Edits to an antibody Fv against a replication initiator A domain

The target is a replication initiator A N-terminal domain-containing protein from Eubacteriales.

Target sequence (residues unprefixed): MKFNYIYGKQAEQYDYLYIPKAFMKEELFKSMTASAKIMYAVLMEKQQKSVEMGWIDEKDHAYILANIVAIGTELNWDEAEVLAAVEELERFGLVEIAEKSEDIKLYLKRFV

Starting Fv (heavy chain H: and light chain L:, each numbered sequentially): VH: DVQLQESGPGLVKPSQSLSLTCTVTGYSITTINKLNWIRQFPGNKLEWMGYITYRGSTVYNPSLKSRISITRDTSKNQFFLQLNSVTTEDTATYYCAIFDFSKQYWGQGTLVTVSA VL: DIVLTQSPTIMSVSPGEKVTLTCSASSSVNFAFMYWYQQKPGSSPKVWIYSASRLASGVPARFSGSGSGTSYSLTISSMEAEDAASYFCLQESSTPYTFGGGTKLELK

This is the structural model for those sequences.
Amino acid sequence: MKFNYIYGKQAEQYDYLYIPKAFMKEELFKSMTASAKIMYAVLMEKQQKSVEMGWIDEKDHAYILANIVAIGTELNWDEAEVLAAVEELERFGLVEIAEKSEDIKLYLKRFV
Amino acid sequence: DVQLQESGPGLVKPSQSLSLTCTVTGYSITTINKLNWIRQFPGNKLEWMGYITYRGSTVYNPSLKSRISITRDTSKNQFFLQLNSVTTEDTATYYCAIFDFSKQYWGQGTLVTVSA
Amino acid sequence: DIVLTQSPTIMSVSPGEKVTLTCSASSSVNFAFMYWYQQKPGSSPKVWIYSASRLASGVPARFSGSGSGTSYSLTISSMEAEDAASYFCLQESSTPYTFGGGTKLELK
């Protein structure tokens, strides 16, 4: 594989995951691992599909159906690594686990 | 409601093996979890002994080295503790517990006395 | 292994007084994985506080938790008779999971 300089317009053409800058700035998130920060960004990207898929509960709360194996494939992480990151987010209060079946039904929380 | 109940012999002789069963109702042990054994010594000190995951992987406290074995039987919704080569220092109340992300479910505990 | 030290071992407190229990870790712990348990004689430990500061269901609002890194505390704003119990901290940040030695809180 060959890597080149970035020319003018090319930076706008990459796909991105958006990690909230608050994770780097706020004291609350000082102990949060890099894996958890990445996982939050991955889950936020999947949150966009919640509206398209109609994943909204009876209280108008949007949820995600997260396939742990599929996320592992996307990130090149094993299942234990994916679960550890999700668990850390749950412990911080940024994820609420609703149901666990083939997929994990979860609510992603925003911080304000 | 989730309930955990420990069962097994209350008296074990030194050099023998301690074997306990945790019977779980109202919760499937095949869901994502960690199935733990914790013991509490006379004098109230608590020690985490180890866990087995929903995938069957185990992690043990190094203080127990190769004496400990945690297994499960998903068809009976049970998991088990075996502690080999016990001494009187293994006298304790033994608890089983499910760690399901931040939620925890604990059994009542069972006293095991190691005495000649 | 991360050693959790709780001191004092026994604390006697009058009704209505503010209580602060401490838990010191030998190395930094992710506070999201810090627990406090309440245990009364003859009963199993009960989760009282999780993620260092979040109250378990049914825990009175007079309880609070705080801390990060190596220093954690449980506070009771006004001691009540029912709060007399042993309190343990636990870290679930790394294996082996470890408990503090406990503080027995007594009513004076």
């Amino acid at each position: 594989m060959k890597f080149n300089y970035i020319y003018g317009k090319q930076a706008e053409q990459y796909d991105y995951l958006y990690i909230p800058k608050a994770f780097m700035k706020e004291e609350l998130f000082k102990s949060m691992t890099a894996s958890a920060k990445i996982m939050y960004a991955v889950l936020m990207e999947k949150q966009q599909k919640s509206v398209e898929m109609g994943w909204i509960d009876e209280k108008d709360h949007a949820y995600i159906l997260a396939n742990i194996v599929a996320i592992g494939t996307e990130l090149n992480w094993d299942e234990a690594e994916v679960l550890a990151a999700v668990e850390e987010l749950e412990r911080f209060g940024l994820v609420e686990i609703a149901e666990k079946s083939e997929d994990i039904k979860l609510y992603l929380k925003r911080f304000v | 409601d989730v309930q955990l109940q420990e069962s097994g012999p209350g008296l074990v002789k030194p050099s023998q093996s301690l074997s306990l069963t945790c019977t779980v109702t109202g919760y499937s042990i095949t869901t994502i979890n960690k199935l733990n054994w914790i013991r509490q010594f006379p004098g109230n000190k608590l020690e985490w002994m180890g866990y087995i995951t929903y995938r069957g992987s185990t992690v043990y406290n190094p203080s127990l080295k190769s004496r400990i074995s945690i297994t499960r039987d998903t068809s009976k919704n049970q998991f088990f503790l075996q502690l080999n080569s016990v001494t009187t220092e293994d006298t304790a109340t033994y608890y089983c517990a499910i760690f399901d992300f931040s939620k925890q479910y604990w059994g009542q505990g069972t006293l095991v006395t190691v005495s000649a | 292994d991360i050693v959790l030290t709780q001191s004092p071992t026994i604390m006697s407190v009058s009704p209505g007084e503010k209580v602060t229990l401490t838990c010191s870790a030998s190395s930094s712990v992710n506070f999201a994985f810090m627990y406090w348990y309440q245990q009364k004689p003859g009963s199993s430990p009960k989760v009282w506080i999780y993620s260092a500061s979040r109250l378990a269901s049914g825990v009175p609002a007079r309880f609070s938790g705080s801390g990060s890194g190596t220093s954690y505390s449980l506070t009771i704003s006004s001691m009540e008779a029912e709060d007399a119990a042993s309190y343990f901290c636990l870290q679930e940040s790394s294996t082996p999971y470890t408990f503090g030695g406990g503080t027995k809180l007594e009513l004076k």

All structures and binding effects here are inferred by computation, not observed.

1. Problem: Tell me what Y to F at position H:27, D to N at H:100 and F to Y at L:33 together do to affinity. Solution: They lower the predicted affinity. In the parent sequence, H:D100 forms a salt bridge with K100, H:Y27 grazes that lysine, and L:F33 rests on E87, E88 and R91. The mutant has no reliable pose. Losing the charge that pairs with K100 is a plausible cause, though no edit is tested alone.

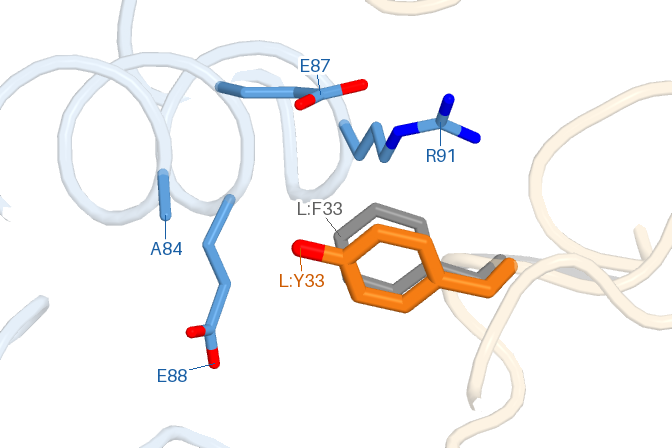
F to Y at L:33 near E87, E88 and R91, with the old side chain gray, the new one orange and target residues blue. In every panel, a dashed line is a polar contact in that particular model; the discussion ignores those that don't recur across predictions.

2. Problem: Is combining D to Y at H:100, N to T at L:30 and R to N at L:54 neutral for binding? Solution: No, it is predicted to be detrimental. The K100 salt bridge again loses its acid. L:N30 hydrogen-bonds to S31 and E88, which the shorter threonine may not reach, while L:R54 only skims E90 through G93. The mutant's placement is uncertain.

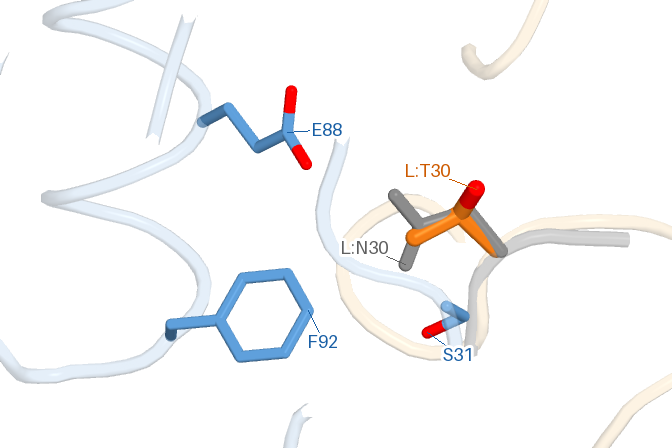
N to T at L:30 beside S31, E88 and F92.

3. Problem: True or false: F to S at H:101 with Y to N at L:35 strengthens binding. Solution: False; predicted binding gets much weaker. H:F101, in CDR-H3, nestles among V86, E87, E90, I97 and K100, and L:Y35 leans on R91. Small polar replacements probably leave those surfaces uncovered, and no dependable complex emerges.

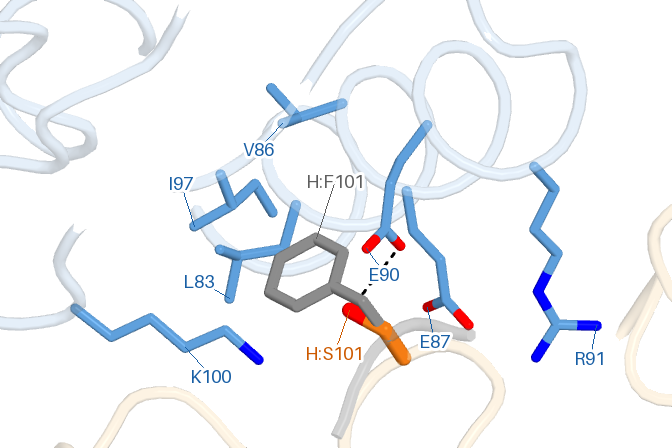
F to S at H:101 among V86, E87, E90, I97 and K100.

4. Problem: What is your best estimate of the effect of N to L at L:30, F to L at L:33 and R to H at L:54? Solution: Binding weakens greatly, by this prediction. Leucine cannot make the side-chain hydrogen bonds of L:N30, and it lacks the flat face that L:F33 lays against E87, E88 and R91. Either could matter, but without a trustworthy pose the cause stays open.

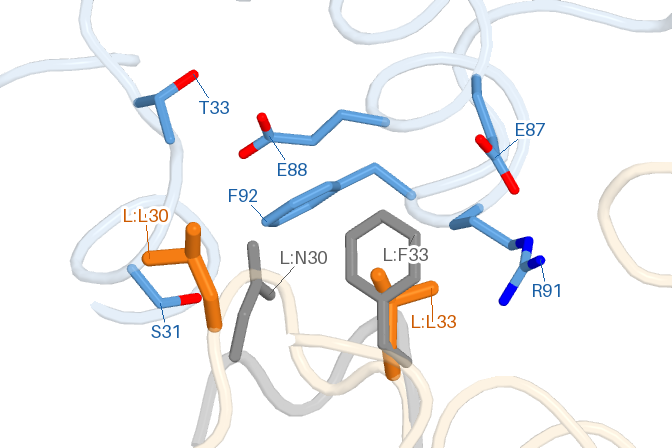
F to L at L:33 and N to L at L:30, overlaid on the parent's pose near S31, E88 and R91.

5. Problem: For F to I at H:101 with R to W at L:54, indicate the direction of any change in binding. Solution: Sharply downward in the model, with no settled pose. Isoleucine keeps H:101 hydrophobic, but its branched shape may fill the space by V86 and I97 poorly. The bulky tryptophan at the interface's edge could also contribute.

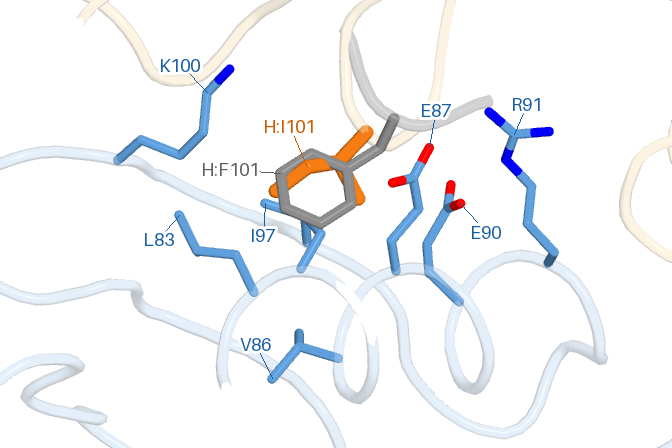
F to I at H:101, overlaid on the parent's pose near V86, E90 and I97.

6. Problem: Tell me what I to V at H:32 and F to H at L:33 do to affinity. Solution: They lower it steeply, as computed. H:I32 touches L83 and I104, and its backbone hydrogen-bonds to K100. Valine is one carbon shorter, and histidine is smaller and more polar than L:F33, so packing may suffer on both chains. The mutant cannot be placed reliably.

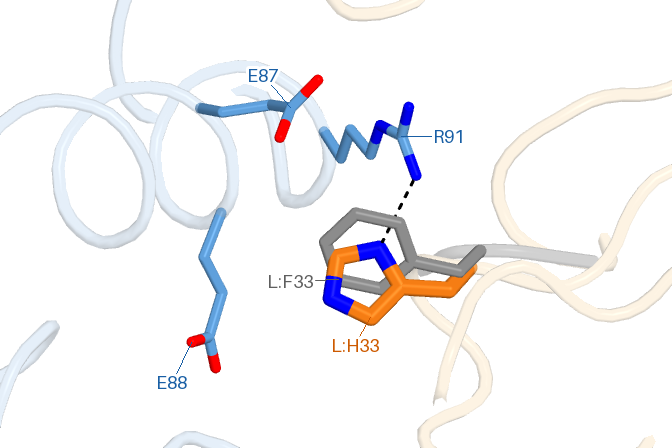
F to H at L:33 beside E87, E88 and R91.

7. Problem: Is the set Y to F at H:27, I to L at H:32 and F to L at H:101 neutral? Solution: No, it is expected to be highly detrimental. The edits look conservative, yet two reshape the side chains covering L83, I104, V86 and I97. No convincing pose remains, suggesting that hydrophobicity without the matching shape is insufficient.

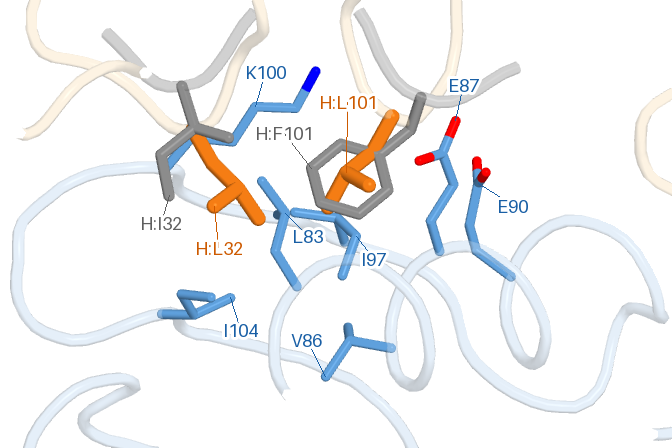
F to L at H:101 and I to L at H:32 near L83, V86, I97 and I104.

8. Problem: True or false: K to R at H:34 with F to K at H:101 strengthens binding. Solution: False; modelled binding is far weaker and the pose unresolved. Arginine retains the charge with which H:K34 pairs with E87. Lysine at H:101 seems the likelier culprit: despite nearby glutamates, it trades a ring for a charge beside nonpolar V86 and I97.

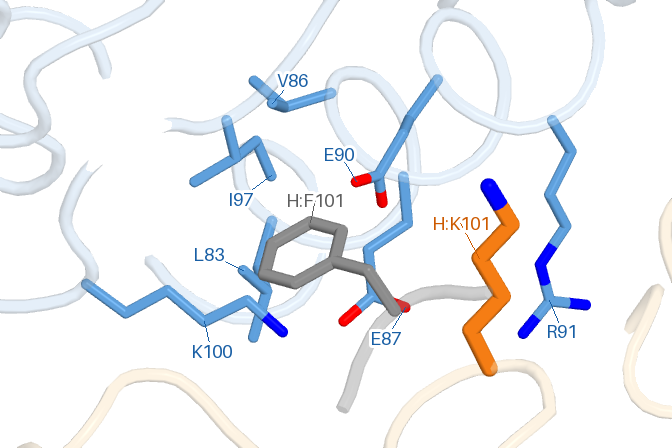
F to K at H:101 among V86, E87, E90 and I97.

9. Problem: Could you estimate whether T to D at H:31, K to N at H:34 and F to V at L:31 strengthen, weaken or preserve binding? Solution: They weaken it severely, by this estimate. H:T31 only brushes K100, H:K34 bridges to E87, and L:F31 covers L28 and F92. Valine may be too small for that hydrophobic patch, but no clear pose is available to separate the effects.

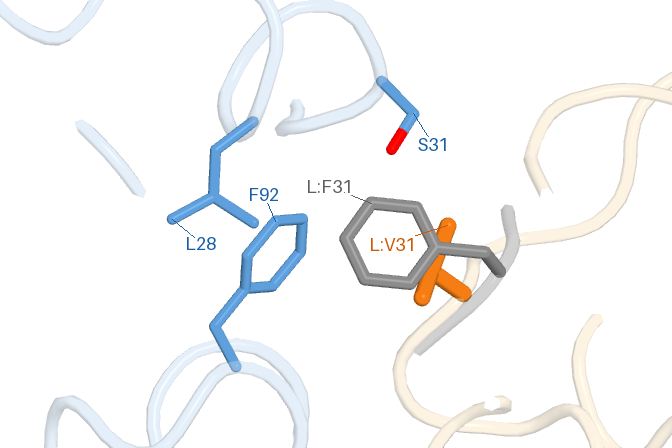
F to V at L:31, overlaid on the parent's pose near L28, S31 and F92.

10. Problem: For T to S at H:30, F to I at L:31 and F to Y at L:33, which way does binding move? Solution: Upward: predicted binding improves, and this mutant becomes the parent sequence. L:I31 still covers L28 and F92 and adds a backbone hydrogen bond to S31, against which L:N30 now also packs. H:30 has no lasting contact before or after. L:Y33 keeps only R91, and the salt bridge from H:K34 to E87 disappears, so that bridge appears dispensable. A closer fit of CDR-L1 to the S31 loop may explain the gain.

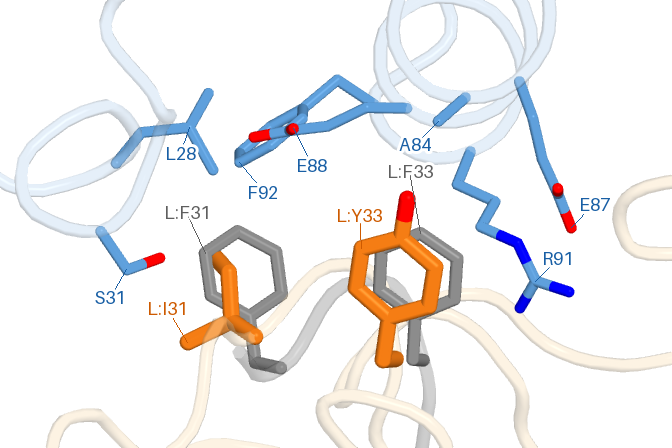
F to Y at L:33 and F to I at L:31 near L28, S31, E88, R91 and F92.

11. Problem: Tell me what T to I at H:31, Y to L at H:54 and S to A at H:102 do to affinity. Solution: They cut predicted affinity sharply. H:Y54 hydrogen-bonds to E79 while resting on L83, and H:S102 bonds to E90 through both side chain and backbone. Removing two hydroxyls that serve target acids probably outweighs any change at peripheral H:31. The docking becomes uncertain.

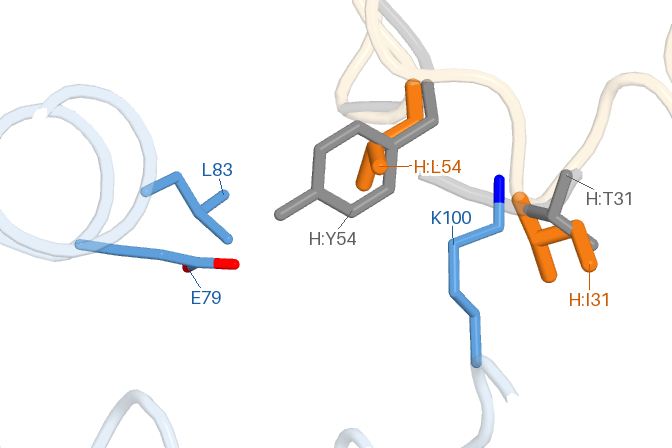
Y to L at H:54 and T to I at H:31, overlaid on the parent's pose near E79, L83 and K100.

12. Problem: Is the combination of K to T at H:34, R to S at H:55 and F to S at H:101 neutral? Solution: No, it is computed to be very detrimental, leaving no credible pose. H:K34 already lacks a stable contact. The likelier losses are the salt bridge from H:R55 to E79 and the ring at H:101.

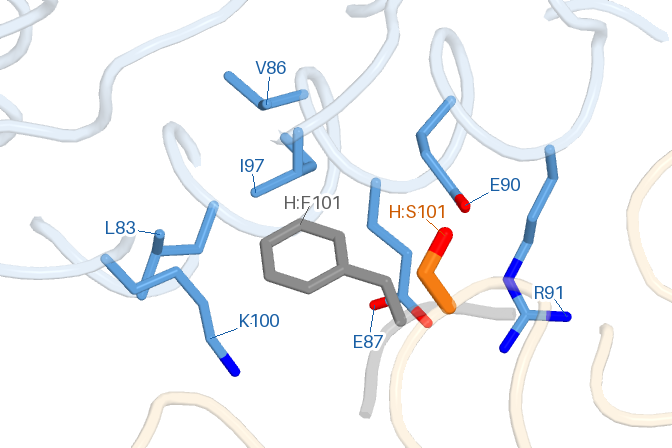
F to S at H:101, overlaid on the parent's pose near V86, E87, E90 and I97.

13. Problem: True or false: F to Y at H:101, S to V at H:102 and E to D at L:92 strengthen binding. Solution: False; predicted binding falls a long way. Tyrosine adds a hydroxyl to a closely surrounded ring, and valine removes one that bonds to E90. Aspartate keeps the charge that L:E92 offers R91, so suspicion falls on CDR-H3, though no firm pose confirms it.

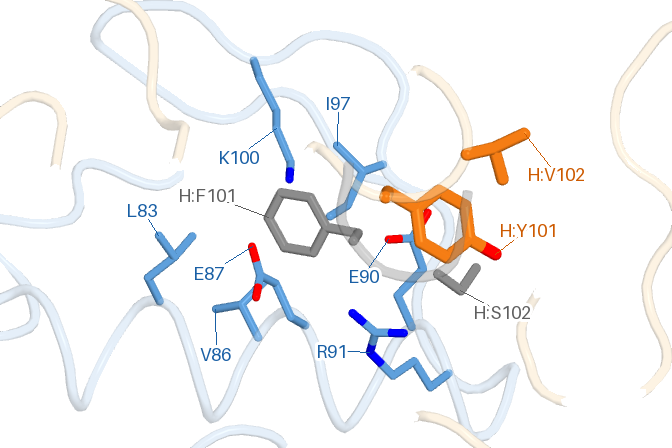
F to Y at H:101 and S to V at H:102 near V86, E90, R91 and I97.

14. Problem: What is your best estimate for I to E at H:32, V to T at L:29 and Y to H at L:33? Solution: Binding is predicted to weaken greatly, with the pose in doubt. Glutamate puts a charge where H:I32 meets nonpolar L83, and histidine shrinks the ring lying on R91. L:V29 has no persistent target contact to lose.

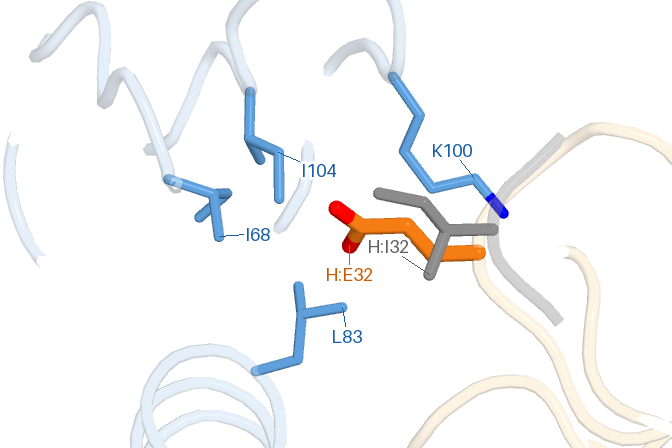
I to E at H:32, overlaid on the parent's pose near L83, K100 and I104.

15. Problem: For R to Y at H:55, F to Y at H:101 and V to A at L:29, indicate the direction of change. Solution: Downward: modelled binding deteriorates badly, and no secure pose is found. Tyrosine cannot replace the charge that H:R55 presents to E79. The extra hydroxyl at H:101 may again fit poorly, although both mutants carrying it also remove another interaction.

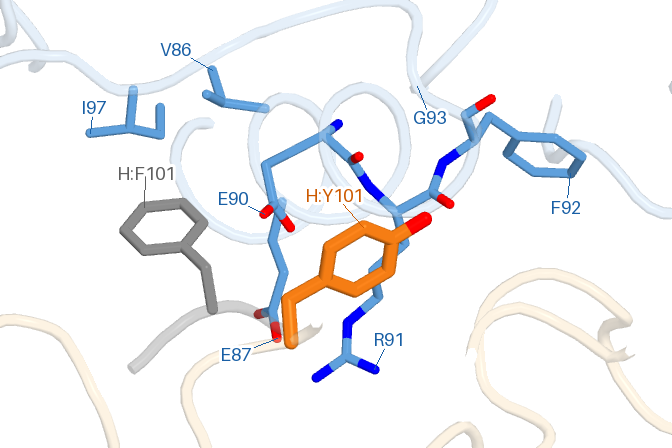
F to Y at H:101, overlaid on the parent's pose near V86, E90, R91 and I97.

16. Problem: Tell me what Y to Q at L:35 and A to M at L:52 do to affinity. Solution: They raise predicted affinity, and both pass into the parent sequence. L:Y35 hydrogen-bonds to R91 in the outgoing parent, whereas L:Q35 hardly reaches it. Neither residue at L:52 holds a contact with the target. The contacts do not explain this gain.

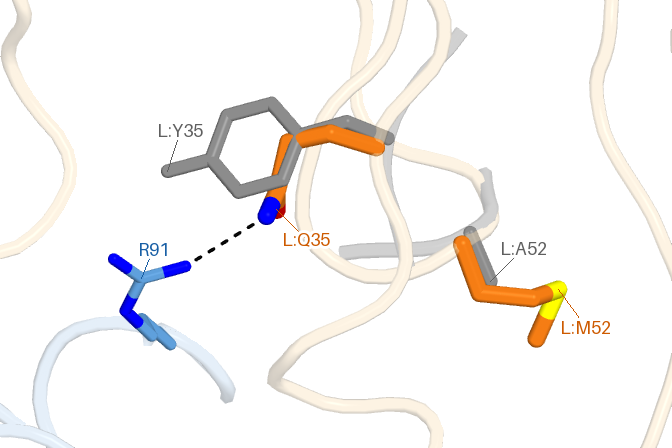
Y to Q at L:35 and A to M at L:52, shown with R91.

17. Problem: Is the set Y to N at H:54, F to I at H:101 and I to V at L:31 neutral? Solution: No, it is expected to be strongly detrimental. All three side chains shrink, probably loosening the hold on E79 and L83, on V86 and I97, and on L28 and F92, respectively. The mutant has no well-defined placement.

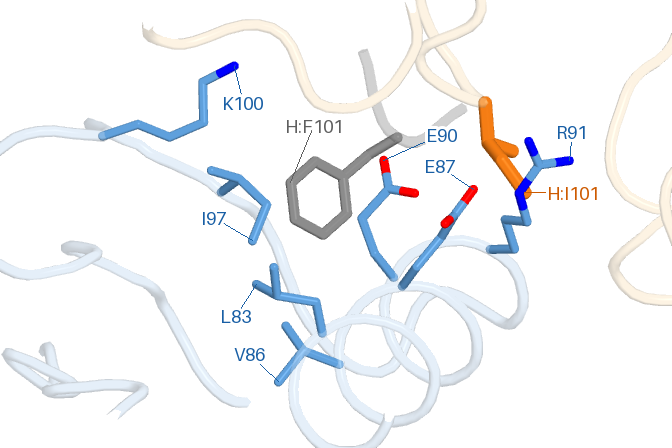
F to I at H:101, overlaid on the parent's pose near V86, E87, I97 and K100.

18. Problem: True or false: L to G at H:35, Y to F at L:33 and E to D at L:92 strengthen binding. Solution: True, predicted binding improves, and all three edits are kept. The restored L:F33 adds E87 to the E88 and R91 contacts of L:Y33. L:D92 preserves the salt bridge to R91, though it sits near the like-charged E87. H:35 makes no regular contact either way. Broader ring packing may help, but the edits share the credit.

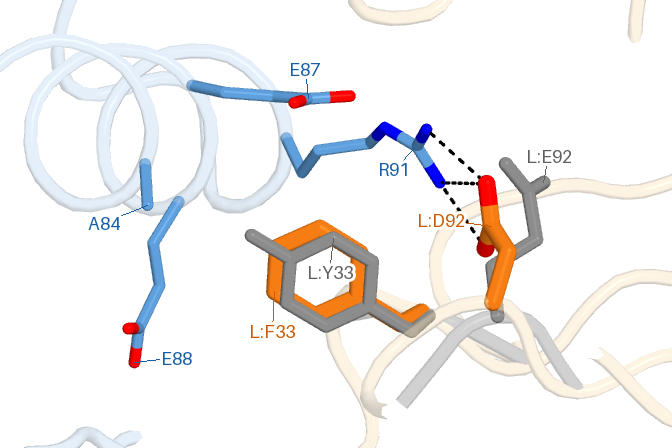
Y to F at L:33 and E to D at L:92 near E87, E88 and R91.

Mutant 18 is the best design overall, predicted to bind far better than the start, with a confidently modelled interface.

Final Fv: VH: DVQLQESGPGLVKPSQSLSLTCTVTGYSISTINKGNWIRQFPGNKLEWMGYITYRGSTVYNPSLKSRISITRDTSKNQFFLQLNSVTTEDTATYYCAIFDFSKQYWGQGTLVTVSA VL: DIVLTQSPTIMSVSPGEKVTLTCSASSSVNIAFMQWYQQKPGSSPKVWIYSMSRLASGVPARFSGSGSGTSYSLTISSMEAEDAASYFCLQDSSTPYTFGGGTKLELK

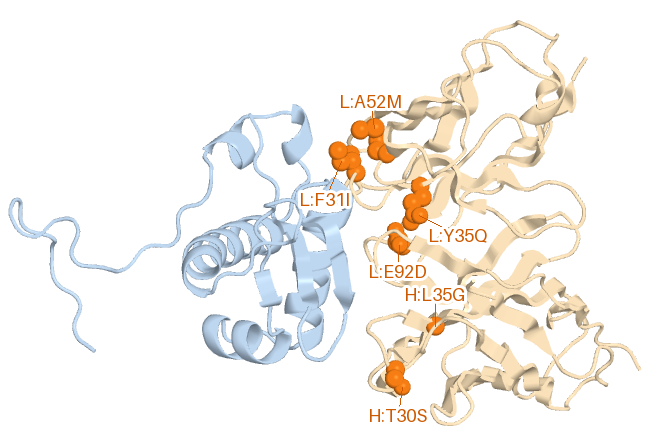
The final complex, with the target pale blue, the binder pale orange and side chains that differ from the start as orange spheres.

Because edits always come in groups, the preferences of single positions are inferences. The predictions favor a binder that covers the target's helical surface from E79 to F92 and reaches the strand residues I97, K100 and I104. At the center they favor phenylalanine at H:101, against V86, E87, E90 and I97; every mutant that replaces it fares far worse. They also favor isoleucine at H:32 for L83 and I104, isoleucine at L:31 for L28 and F92, and phenylalanine at L:33 over E87, E88 and R91, where tyrosine is tolerated.

Around this packing, the predictions favor matched polar partners: H:R55 and H:Y54 for E79, H:S102 for E90, and L:N30 for S31 and E88. K100 takes the acid H:D100 and, in the final model, a hydrogen bond from H:Y27. R91 takes an acid at L:92, while its backbone bonds to L:S51 and L:R54. The H:K34 salt bridge and the L:Y35 contact appear expendable. What the predictions discourage is removing the matched charges and hydrogen-bonding groups, placing charges at H:32 or H:101, and using valine at L:31 or leucine or histidine at L:33.